The target is a bacterial two-component sensor histidine kinase, or a portion of one: MRSTLNLLTMLTLGILVLGGWRVYADARQEDRMISTARIAKERLHSEIRLRSALDGNDVTAQGWVRDVPIEWFNPVPMNPWFESTERRWLEIAAPEDGRRRDPREIAVSRPDQAAWWFNPGNGEVRARVPQLGTSAATQALYDLVNH

The starting design is a 94-residue minibinder: HEREGEGGGEGERERERERLEAEVSALEARLAAEYLVLFFGILEILIELELSPLPGARRKAVERLLALAAEHFPVPGEIAAQIAAVEARIEALN

Here is the predicted structure of the unmutated complex.
């Protein structure tokens, strides 16, 4: 009986400590990813606002730059879920989407899809997010990052 | 007048030892049951987490694990202390 109790105690404490630590570490990583994305989005949006206000830049009737060259940034704004060099870094919304506040696709579903979205028609900047197991979960992550 | 036998003291000590040994066995069963409840409670939380797609599920799982641990933390220690106390009484009968 006593040896069985000792084994059960060790197994219970082991699963609590190791399982708990793993889950805690994963939770912290998720929080860091969201925070990193939000900070990068704000850097991107702030630079676009500044450049749109400077003389000599080509802007829309609404006052936003039409293009965002990557050379404006050091370091480049990083969407922490998507670090592929093959990927377009930023999608600029077409004029027919100029009134949209969000991209038609909020998640990256293809390897070549841009991780950032910018609309010169209204100045909105959004980060795309990874696809989660349901569209409700994907939308929830998108909202945490962008709103 | 009648007198009680000389063996009454020795038999009484032996019956007390048997009673205390039964108490230890019952406390050990309680302790095992408490650890089993805790173990499967932890396992259930970890399994539910593997099935959940929602952002923030991991933080909620940490909160549930801490709540489960806090609910059960003092009880195994209290039972273990009771076992030690009863075992000391058994030793004193020798």
């Amino acid at each position: 009986m006593r040896s069985t109790l000792n084994l059960l105690t060790m197994l219970t404490l082991g699963i609590l400590v190791l399982g708990g630590w793993r889950v805690y570490a994963d939770a912290r990583q998720e929080d860091r990813m969201i925070s990193t994305a939000r900070i990068a989005k704000e850097r991107l949006h702030s630079e676009i606002r500044l450049r749109s206000a400077l003389d000599g830049n080509d802007v829309t009737a609404q006052g936003w730059v039409r293009d965002v060259p990557i050379e404006w940034f050091n370091p480049v704004p990083m969407n922490p879920w998507f670090e592929s060099t093959e990927r377009r870094w930023l999608e600029i919304a077409a004029p027919e989407d100029g009134r949209r506040r969000d991209p038609r696709e909020i998640a990256v579903s293809r390897p070549d899809q841009a991780a950032w979205w910018f609309n010169p028609g209204n100045g909105e900047v959004r980060a795309r997010v990874p696809q989660l197991g349901t569209s409700a979960a994907t939308q929830a992550l998108y909202d945490l990052v962008n709103h | 007048h009648e007198r009680e036998g000389e063996g009454g003291g020795e038999g009484e000590r032996e019956r007390e030892r048997e009673r205390l040994e039964a108490e230890v066995s019952a406390l050990e069963a309680r302790l095992a049951a408490e650890y089993l409840v805790l173990f499967f409670g932890i396992l259930e939380i970890l399994i539910e987490l593997e099935l959940s797609p929602l952002p923030g599920a991991r933080r909620k799982a940490v909160e549930r694990l801490l709540a489960l641990a806090a609910e059960h933390f003092p009880v195994p220690g209290e039972i273990a202390a009771q076992i030690a106390a009863v075992e000391a009484r058994i030793e004193a009968l020798n």

The site runs along the target's N-terminal helix, from Arg2 through a largely hydrophobic stretch to the acidic Asp26 and Glu30, and includes a separate helical patch around Ala137 and Leu141. The binder lays its first helix along the hydrophobic stretch, reaches the patch with a loop, and adds contacts from its second and third helices.

All structures and outcomes here come from a model, so they are plausible predictions that no experiment has checked. Each step is compared with the parent sequence, the best design up to that point.

What does L49W/R59K/E87D do? In the binder, Leu49 of the first helix rests on target Val23, while Arg59 of the second and Glu87 of the third form salt bridges with target Asp31 and Arg2. Predicted affinity falls. Trp49 spreads over target Arg22, Val23 and Asp26, and Asp87 keeps its bridge, but Lys59 hardly reaches Asp31. The lost bridge or the bulky ring could be responsible.

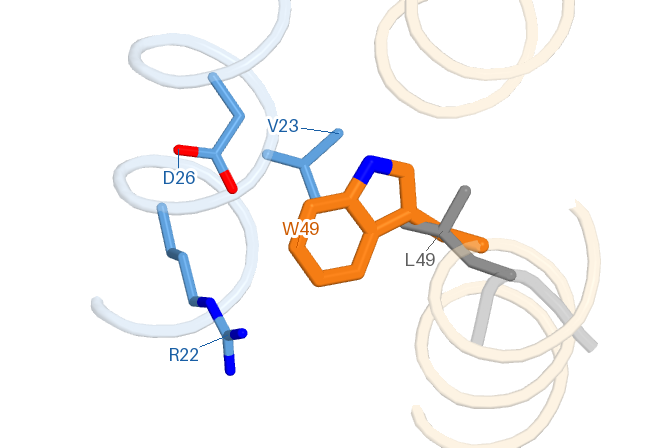
L49W beside target Arg22, Val23 and Asp26, with the old side chain in gray, the new one in orange and the target in blue. Here and below, any dashes link polar atoms that lie close in one sampled model; the discussion ignores those that don't recur across predictions.

Does P53A matter? The binder's loop residue Pro53 only brushes target Leu132, Gly133, Thr134 and Ala137. Predicted affinity stays about level, and the parent sequence stands. Alanine makes the same faint contacts, so the loop apparently manages without a rigid ring here.

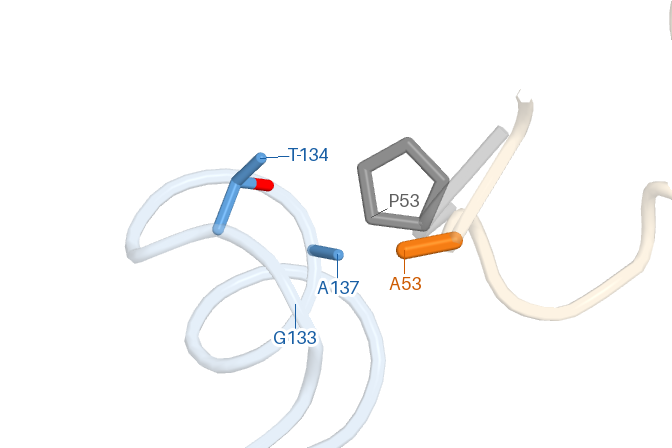
P53A with target Gly133, Thr134 and Ala137.

How about L65Q? Leu65, in the binder's second helix, just grazes target Gly20. By the model, this variant is far less likely to bind, and it cannot be placed on the target with confidence. So faint a contact hardly explains that. Leucine may instead support the packing of the binder's own helices, a job that suits polar glutamine poorly.

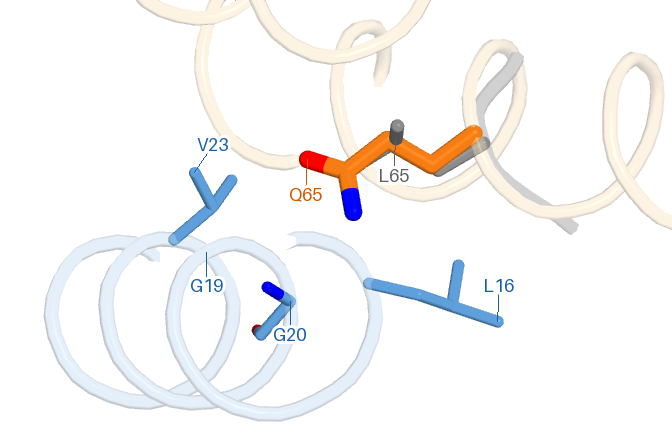
L65Q near target Leu16, Gly19, Gly20 and Val23.

What happens with Y35W? Tyr35, in the binder's first helix, lies against target Leu8, Thr9 and Thr12. Predicted affinity rises, and Trp35 joins the parent sequence. It keeps those contacts, extends to target Leu13 and forms a hydrogen bond with Thr9. An indole offers a broad nonpolar face and an NH donor, which probably suits this mix of leucines and threonines.

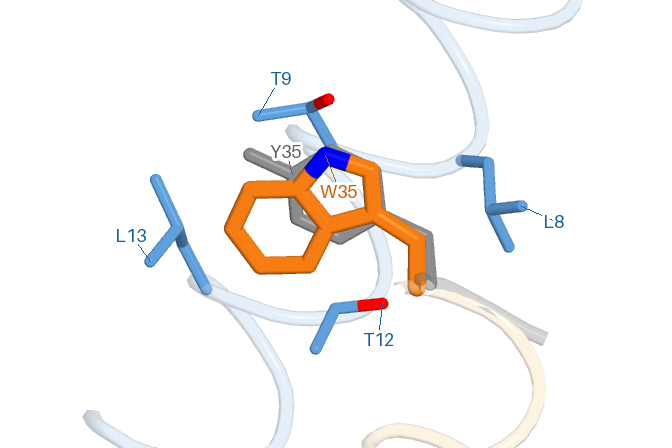
Y35W against target Leu8, Thr9, Thr12 and Leu13.

What does E87D do alone? The binder's Glu87 pairs with target Arg2. The model sees little difference in binding, and glutamate stays for now. The shorter aspartate still makes the salt bridge, which suggests that the earlier decline came from position 49 or 59.

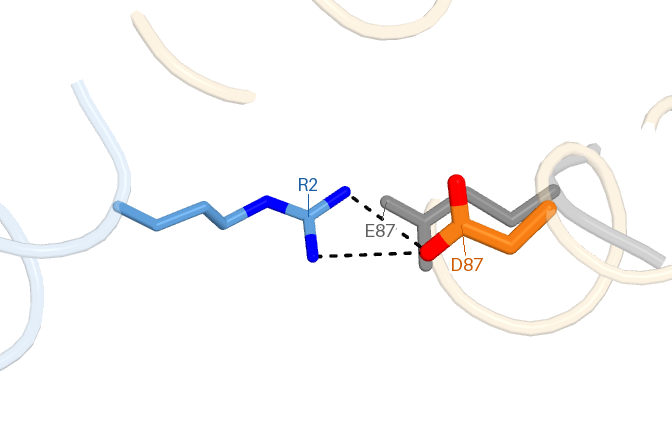
E87D opposite target Arg2.

And L54M? Leu54 sits in the binder's loop, against target Ala137. The replacement is predicted to improve binding and is carried forward. Methionine touches the same alanine, so the contacts alone do not explain the gain. Its flexible, unbranched chain may simply settle there more comfortably.

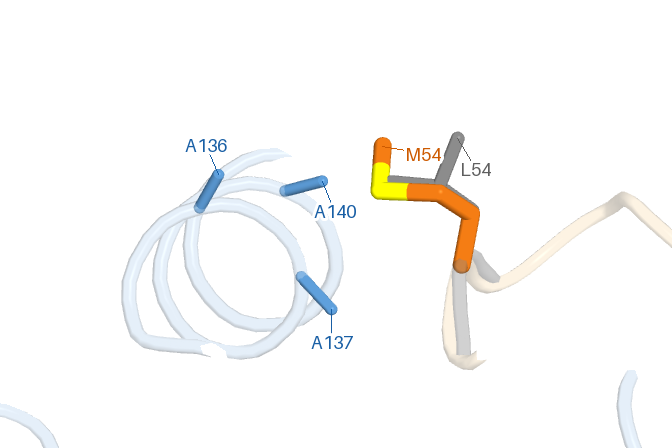
L54M beside target Ala136, Ala137 and Ala140.

How does L36K/P55N/E87D fare? The binder's Leu36, in the first helix, meets target Leu8; its loop residue Pro55 nestles among target Ala137, Ala140, Leu141 and Leu144; and Glu87 pairs with target Arg2. Predicted affinity drops sharply, and the model finds no reliable arrangement for the complex. Since E87D was harmless alone, suspicion falls on the other two replacements, each of which puts a polar group against hydrophobic surface.

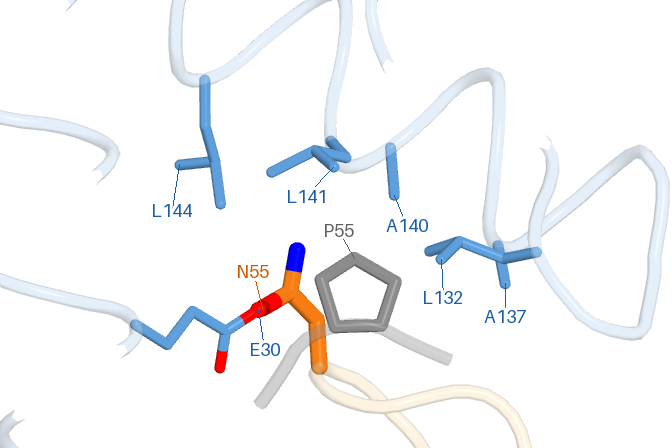
P55N amid target Ala137, Ala140, Leu141 and Leu144.

What is the effect of E28P? Glu28, in the binder's first helix, lies against target Met1 and Leu5 and forms a salt bridge with Arg2. Predicted affinity decreases. Proline retains only the Met1 contact, and farther along, binder Trp35 loses target Leu13. Besides removing the charge, proline cannot donate a backbone hydrogen bond and may distort the helix.

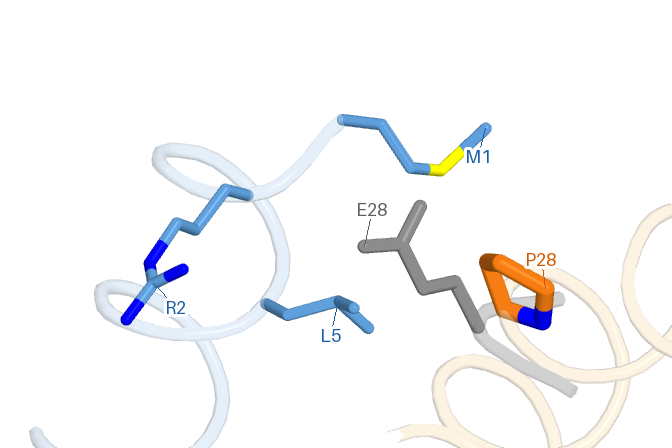
E28P with target Met1, Arg2 and Leu5.

Where does M54F/P55L/A69F lead? In the binder's loop, Met54 touches target Ala137 and Pro55 covers the patch around it, while Ala69 in the second helix skims target Leu16. The combination is predicted to impair binding severely. Phe54 merely brushes target Leu132, Leu55 meets only Glu30 and Leu141, and Phe69 finds no stable contact. The first helix also loses contacts with target Thr12 and Leu13. Together, the bulkier side chains seem to unseat the binder.

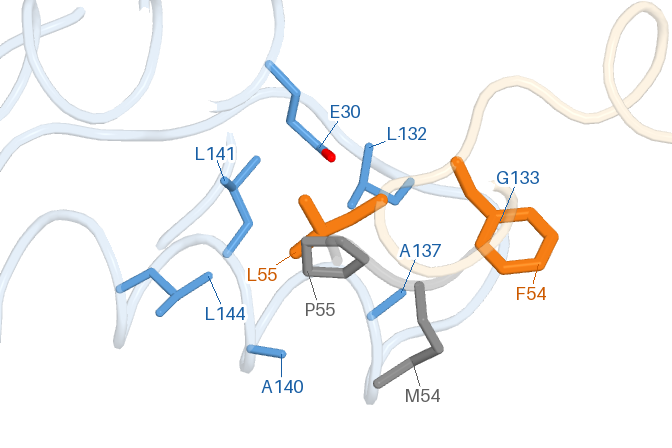
P55L and M54F near target Glu30, Leu132, Ala137 and Leu141.

What about L65T? The binder's Leu65 is in marginal contact with target Leu16 and Gly20. Predicted affinity falls steeply. Threonine keeps only a faint touch on Leu16, and binder Trp35 slips off target Leu13. As with glutamine, a polar residue here may disturb the packing that holds the binder's helices in position.

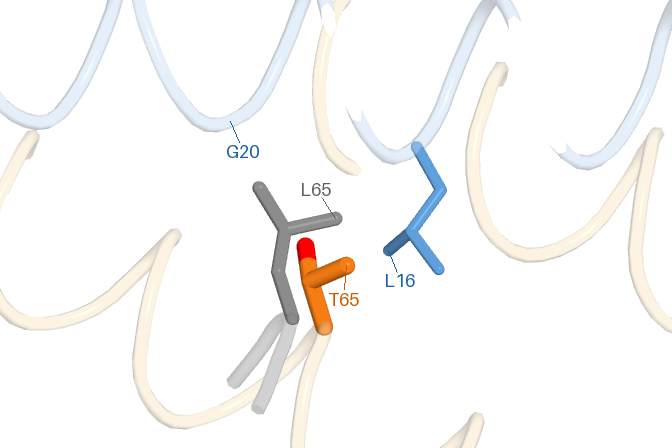
L65T near target Leu16 and Gly20.

How does P55V compare? The binder's Pro55 lies on target Ala137, Ala140, Leu141 and Leu144. The valine variant is less likely to bind, by the model. Of that patch, it holds only Leu141. Valine is nonpolar and close to proline in size, so the missing ingredient is probably the ring, with its compact shape and its restraint on the loop backbone.

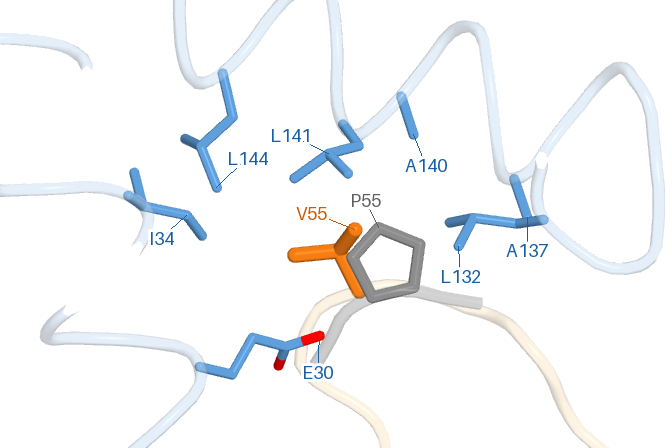
P55V facing target Ala137, Ala140, Leu141 and Leu144.

What follows from reversing a charge with R58D? Arg58, in the binder's second helix, leans on target Asp26 and Ala27 and now makes a salt bridge with Glu30. Predicted affinity hardly moves, and the replacement is not kept. Aspartate preserves the packing but gives up the bridge and brings a negative charge close to Asp26. Charge seems to count for little here, perhaps because water screens it.

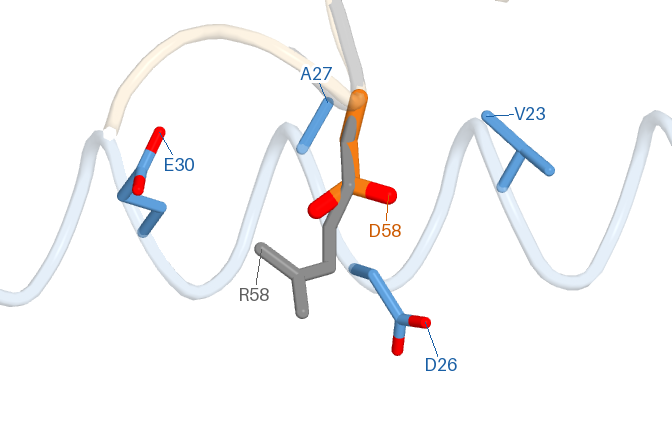
R58D with target Val23, Asp26, Ala27 and Glu30.

What does L38Q bring? Leu38, in the binder's first helix, rests against target Thr12. Predicted affinity declines. Glutamine scarcely reaches the threonine and binder Phe39 loses it too, although Trp35 gains a backbone hydrogen bond to it. The polar side chain may loosen the local packing by more than that bond repays.

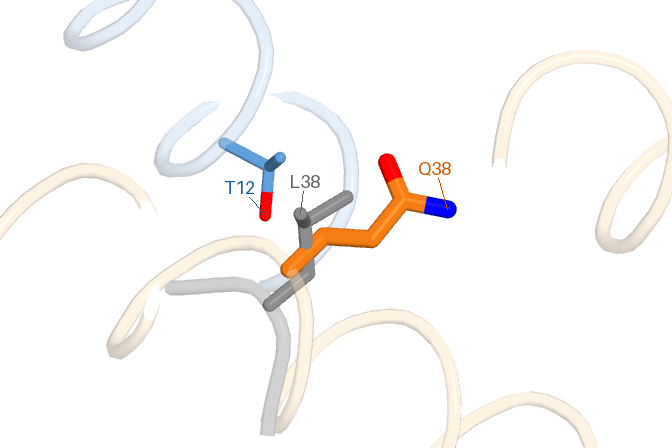
L38Q beside target Thr12.

Does L49Y make a difference? The binder's Leu49 contacts target Val23. Binding is predicted to be much the same, so leucine remains. Tyrosine keeps Val23 and adds a hydrogen bond to target Arg22, while binder Arg58 loses its bridge to target Glu30. These changes may cancel, or neither may matter much.

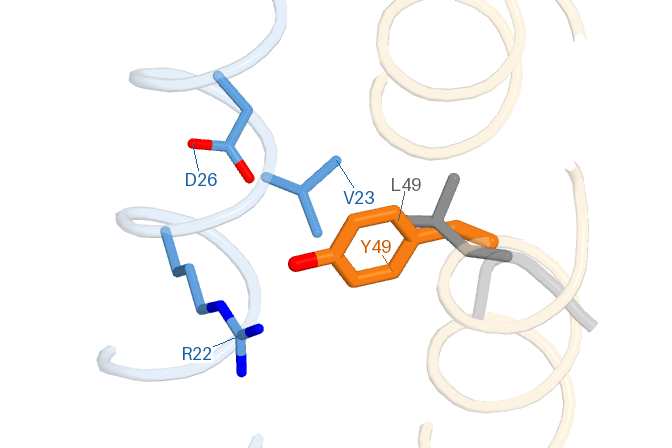
L49Y with target Arg22, Val23 and Asp26.

How does F39M/L43V turn out? In the binder's first helix, Phe39 covers target Leu11, Thr12 and Ile15, and Leu43 lightly touches Ile15. Predicted affinity is essentially unchanged, and the pair is set aside. Met39 trades Leu11 for Leu8, Val43 stays marginal, and binder Ile42 and Leu46 come away from Ile15. This stretch appears to tolerate some reshuffling of nonpolar side chains.

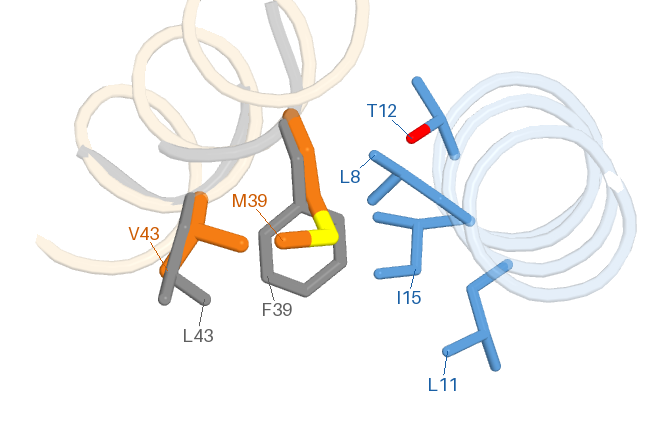
F39M and L43V along target Leu8, Leu11, Thr12 and Ile15.

What comes of P55I/V62I/E87H? The binder's Pro55 covers the target's Ala137 patch, Val62 in its second helix meets target Val23 and Tyr24, and Glu87 pairs with target Arg2. The model predicts a large loss of affinity. Ile62 keeps its contacts, but Ile55 holds only target Leu141, His87 has no lasting partner, and binder Pro53 leaves target Ala137. The loop change echoes P55V, and the missing salt bridge may add to the damage.

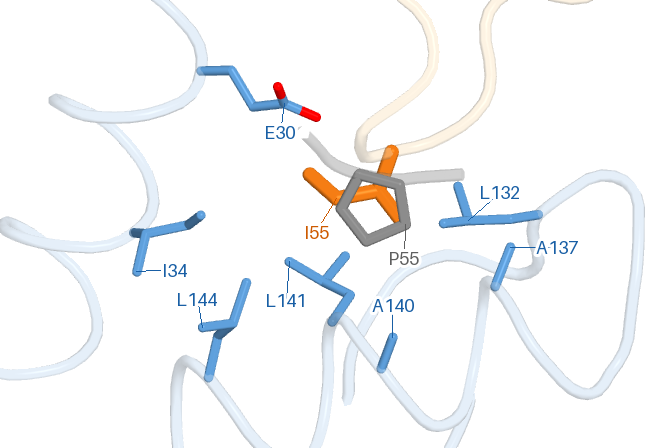
P55I facing target Ala137, Ala140, Leu141 and Leu144.

What is the result of I42T/V62F? Ile42, in the binder's first helix, sits on target Ile15 and Leu16, and binder Val62 on target Val23 and Tyr24. Predicted affinity increases, and both replacements enter the parent sequence. Thr42 keeps isoleucine's contacts, while Phe62 lies on Tyr24 and Gly20 in place of Val23. Binder Trp35 gains a backbone hydrogen bond to target Thr12 as Leu38 leaves that residue. Glycine leaves an opening on a helix that a ring could cover, but neither replacement was tried alone, so the credit cannot be divided.

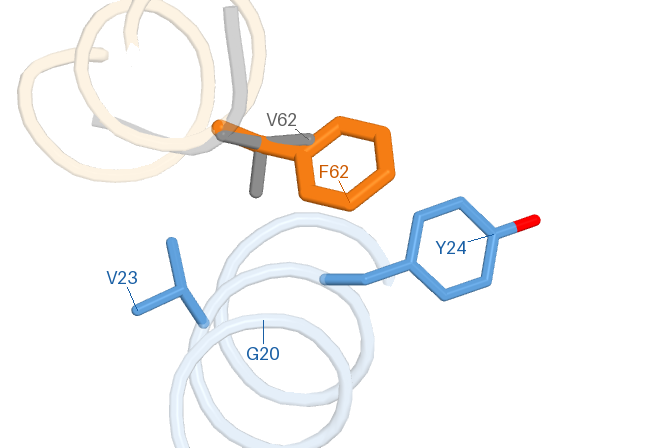
V62F against target Gly20, Val23 and Tyr24.

And what of L49S/R58A/E87D? The binder's Leu49 touches target Val23, its Arg58 lies on target Asp26 and Ala27 and bridges to Glu30, and its Glu87 pairs with target Arg2. The result is more likely to bind, by the model, and all three replacements are kept. Ser49 nearly lets go of Val23, but binder Ala58, Ala61 and Phe62 now close around it. Ala58 still touches Asp26 and Ala27, and Asp87 holds its bridge. The smaller side chains may let the second helix sit closer, though the gain belongs to the set as a whole.

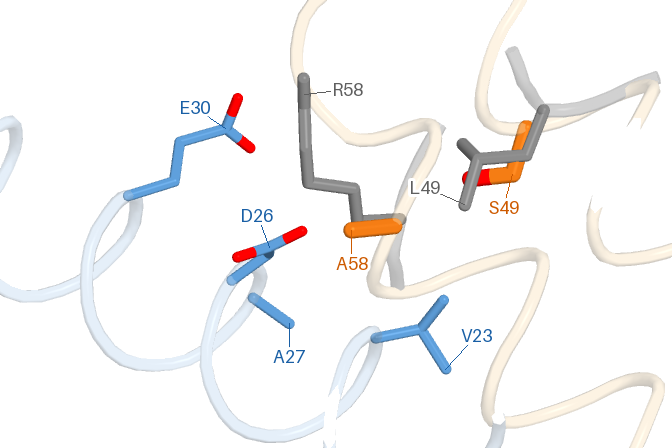
R58A and L49S with target Val23, Asp26, Ala27 and Glu30.

The best design overall carries Y35W/I42T/L49S/L54M/R58A/V62F/E87D. It has a confidently modelled interface and is predicted to bind far better than the starting design: HEREGEGGGEGERERERERLEAEVSALEARLAAEWLVLFFGTLEILIESELSPMPGAARKAFERLLALAAEHFPVPGEIAAQIAAVDARIEALN

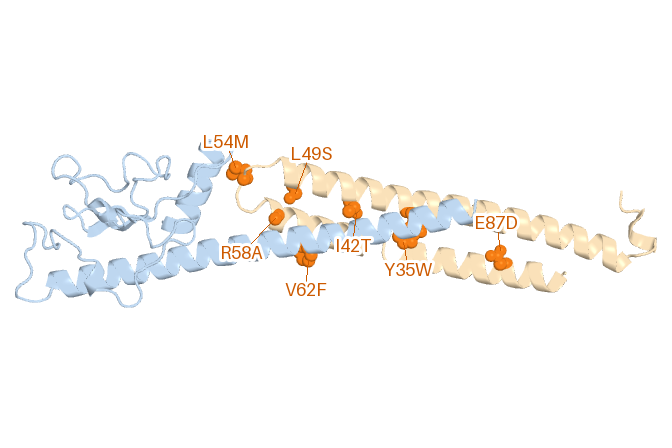
The final complex, with the target in pale blue, the binder in pale orange and the side chains that differ from the start as orange spheres.

For this target, the predictions favor a mostly nonpolar binder helix laid along the stretch from target Leu5 to Gly19. Tryptophan at binder position 35 combines broad packing with hydrogen bonding, supported by Leu31, Leu36, Phe39, Leu43 and Leu46, while position 42 can accommodate threonine. In the binder's loop, the model prefers methionine at 54 and proline at 55, which fits against target Ala137, Ala140, Leu141 and Leu144 as Gly56 hydrogen-bonds to target Glu30.

Around target Gly20, Val23 and Tyr24, the favored arrangement has phenylalanine at binder position 62 and small residues at 49 and 58, though these gains were seen only in combinations. Acidic binder residues meet the target's arginines: Glu28 and either acid at 87 face Arg2, and Glu50 faces Arg22.

The predictions argue against replacing the binder's Pro55, putting proline at 28 or glutamine at 38, and crowding the loop with bulky side chains. They also argue strongly against a polar residue at binder position 65, where leucine matters despite making so little contact with the target.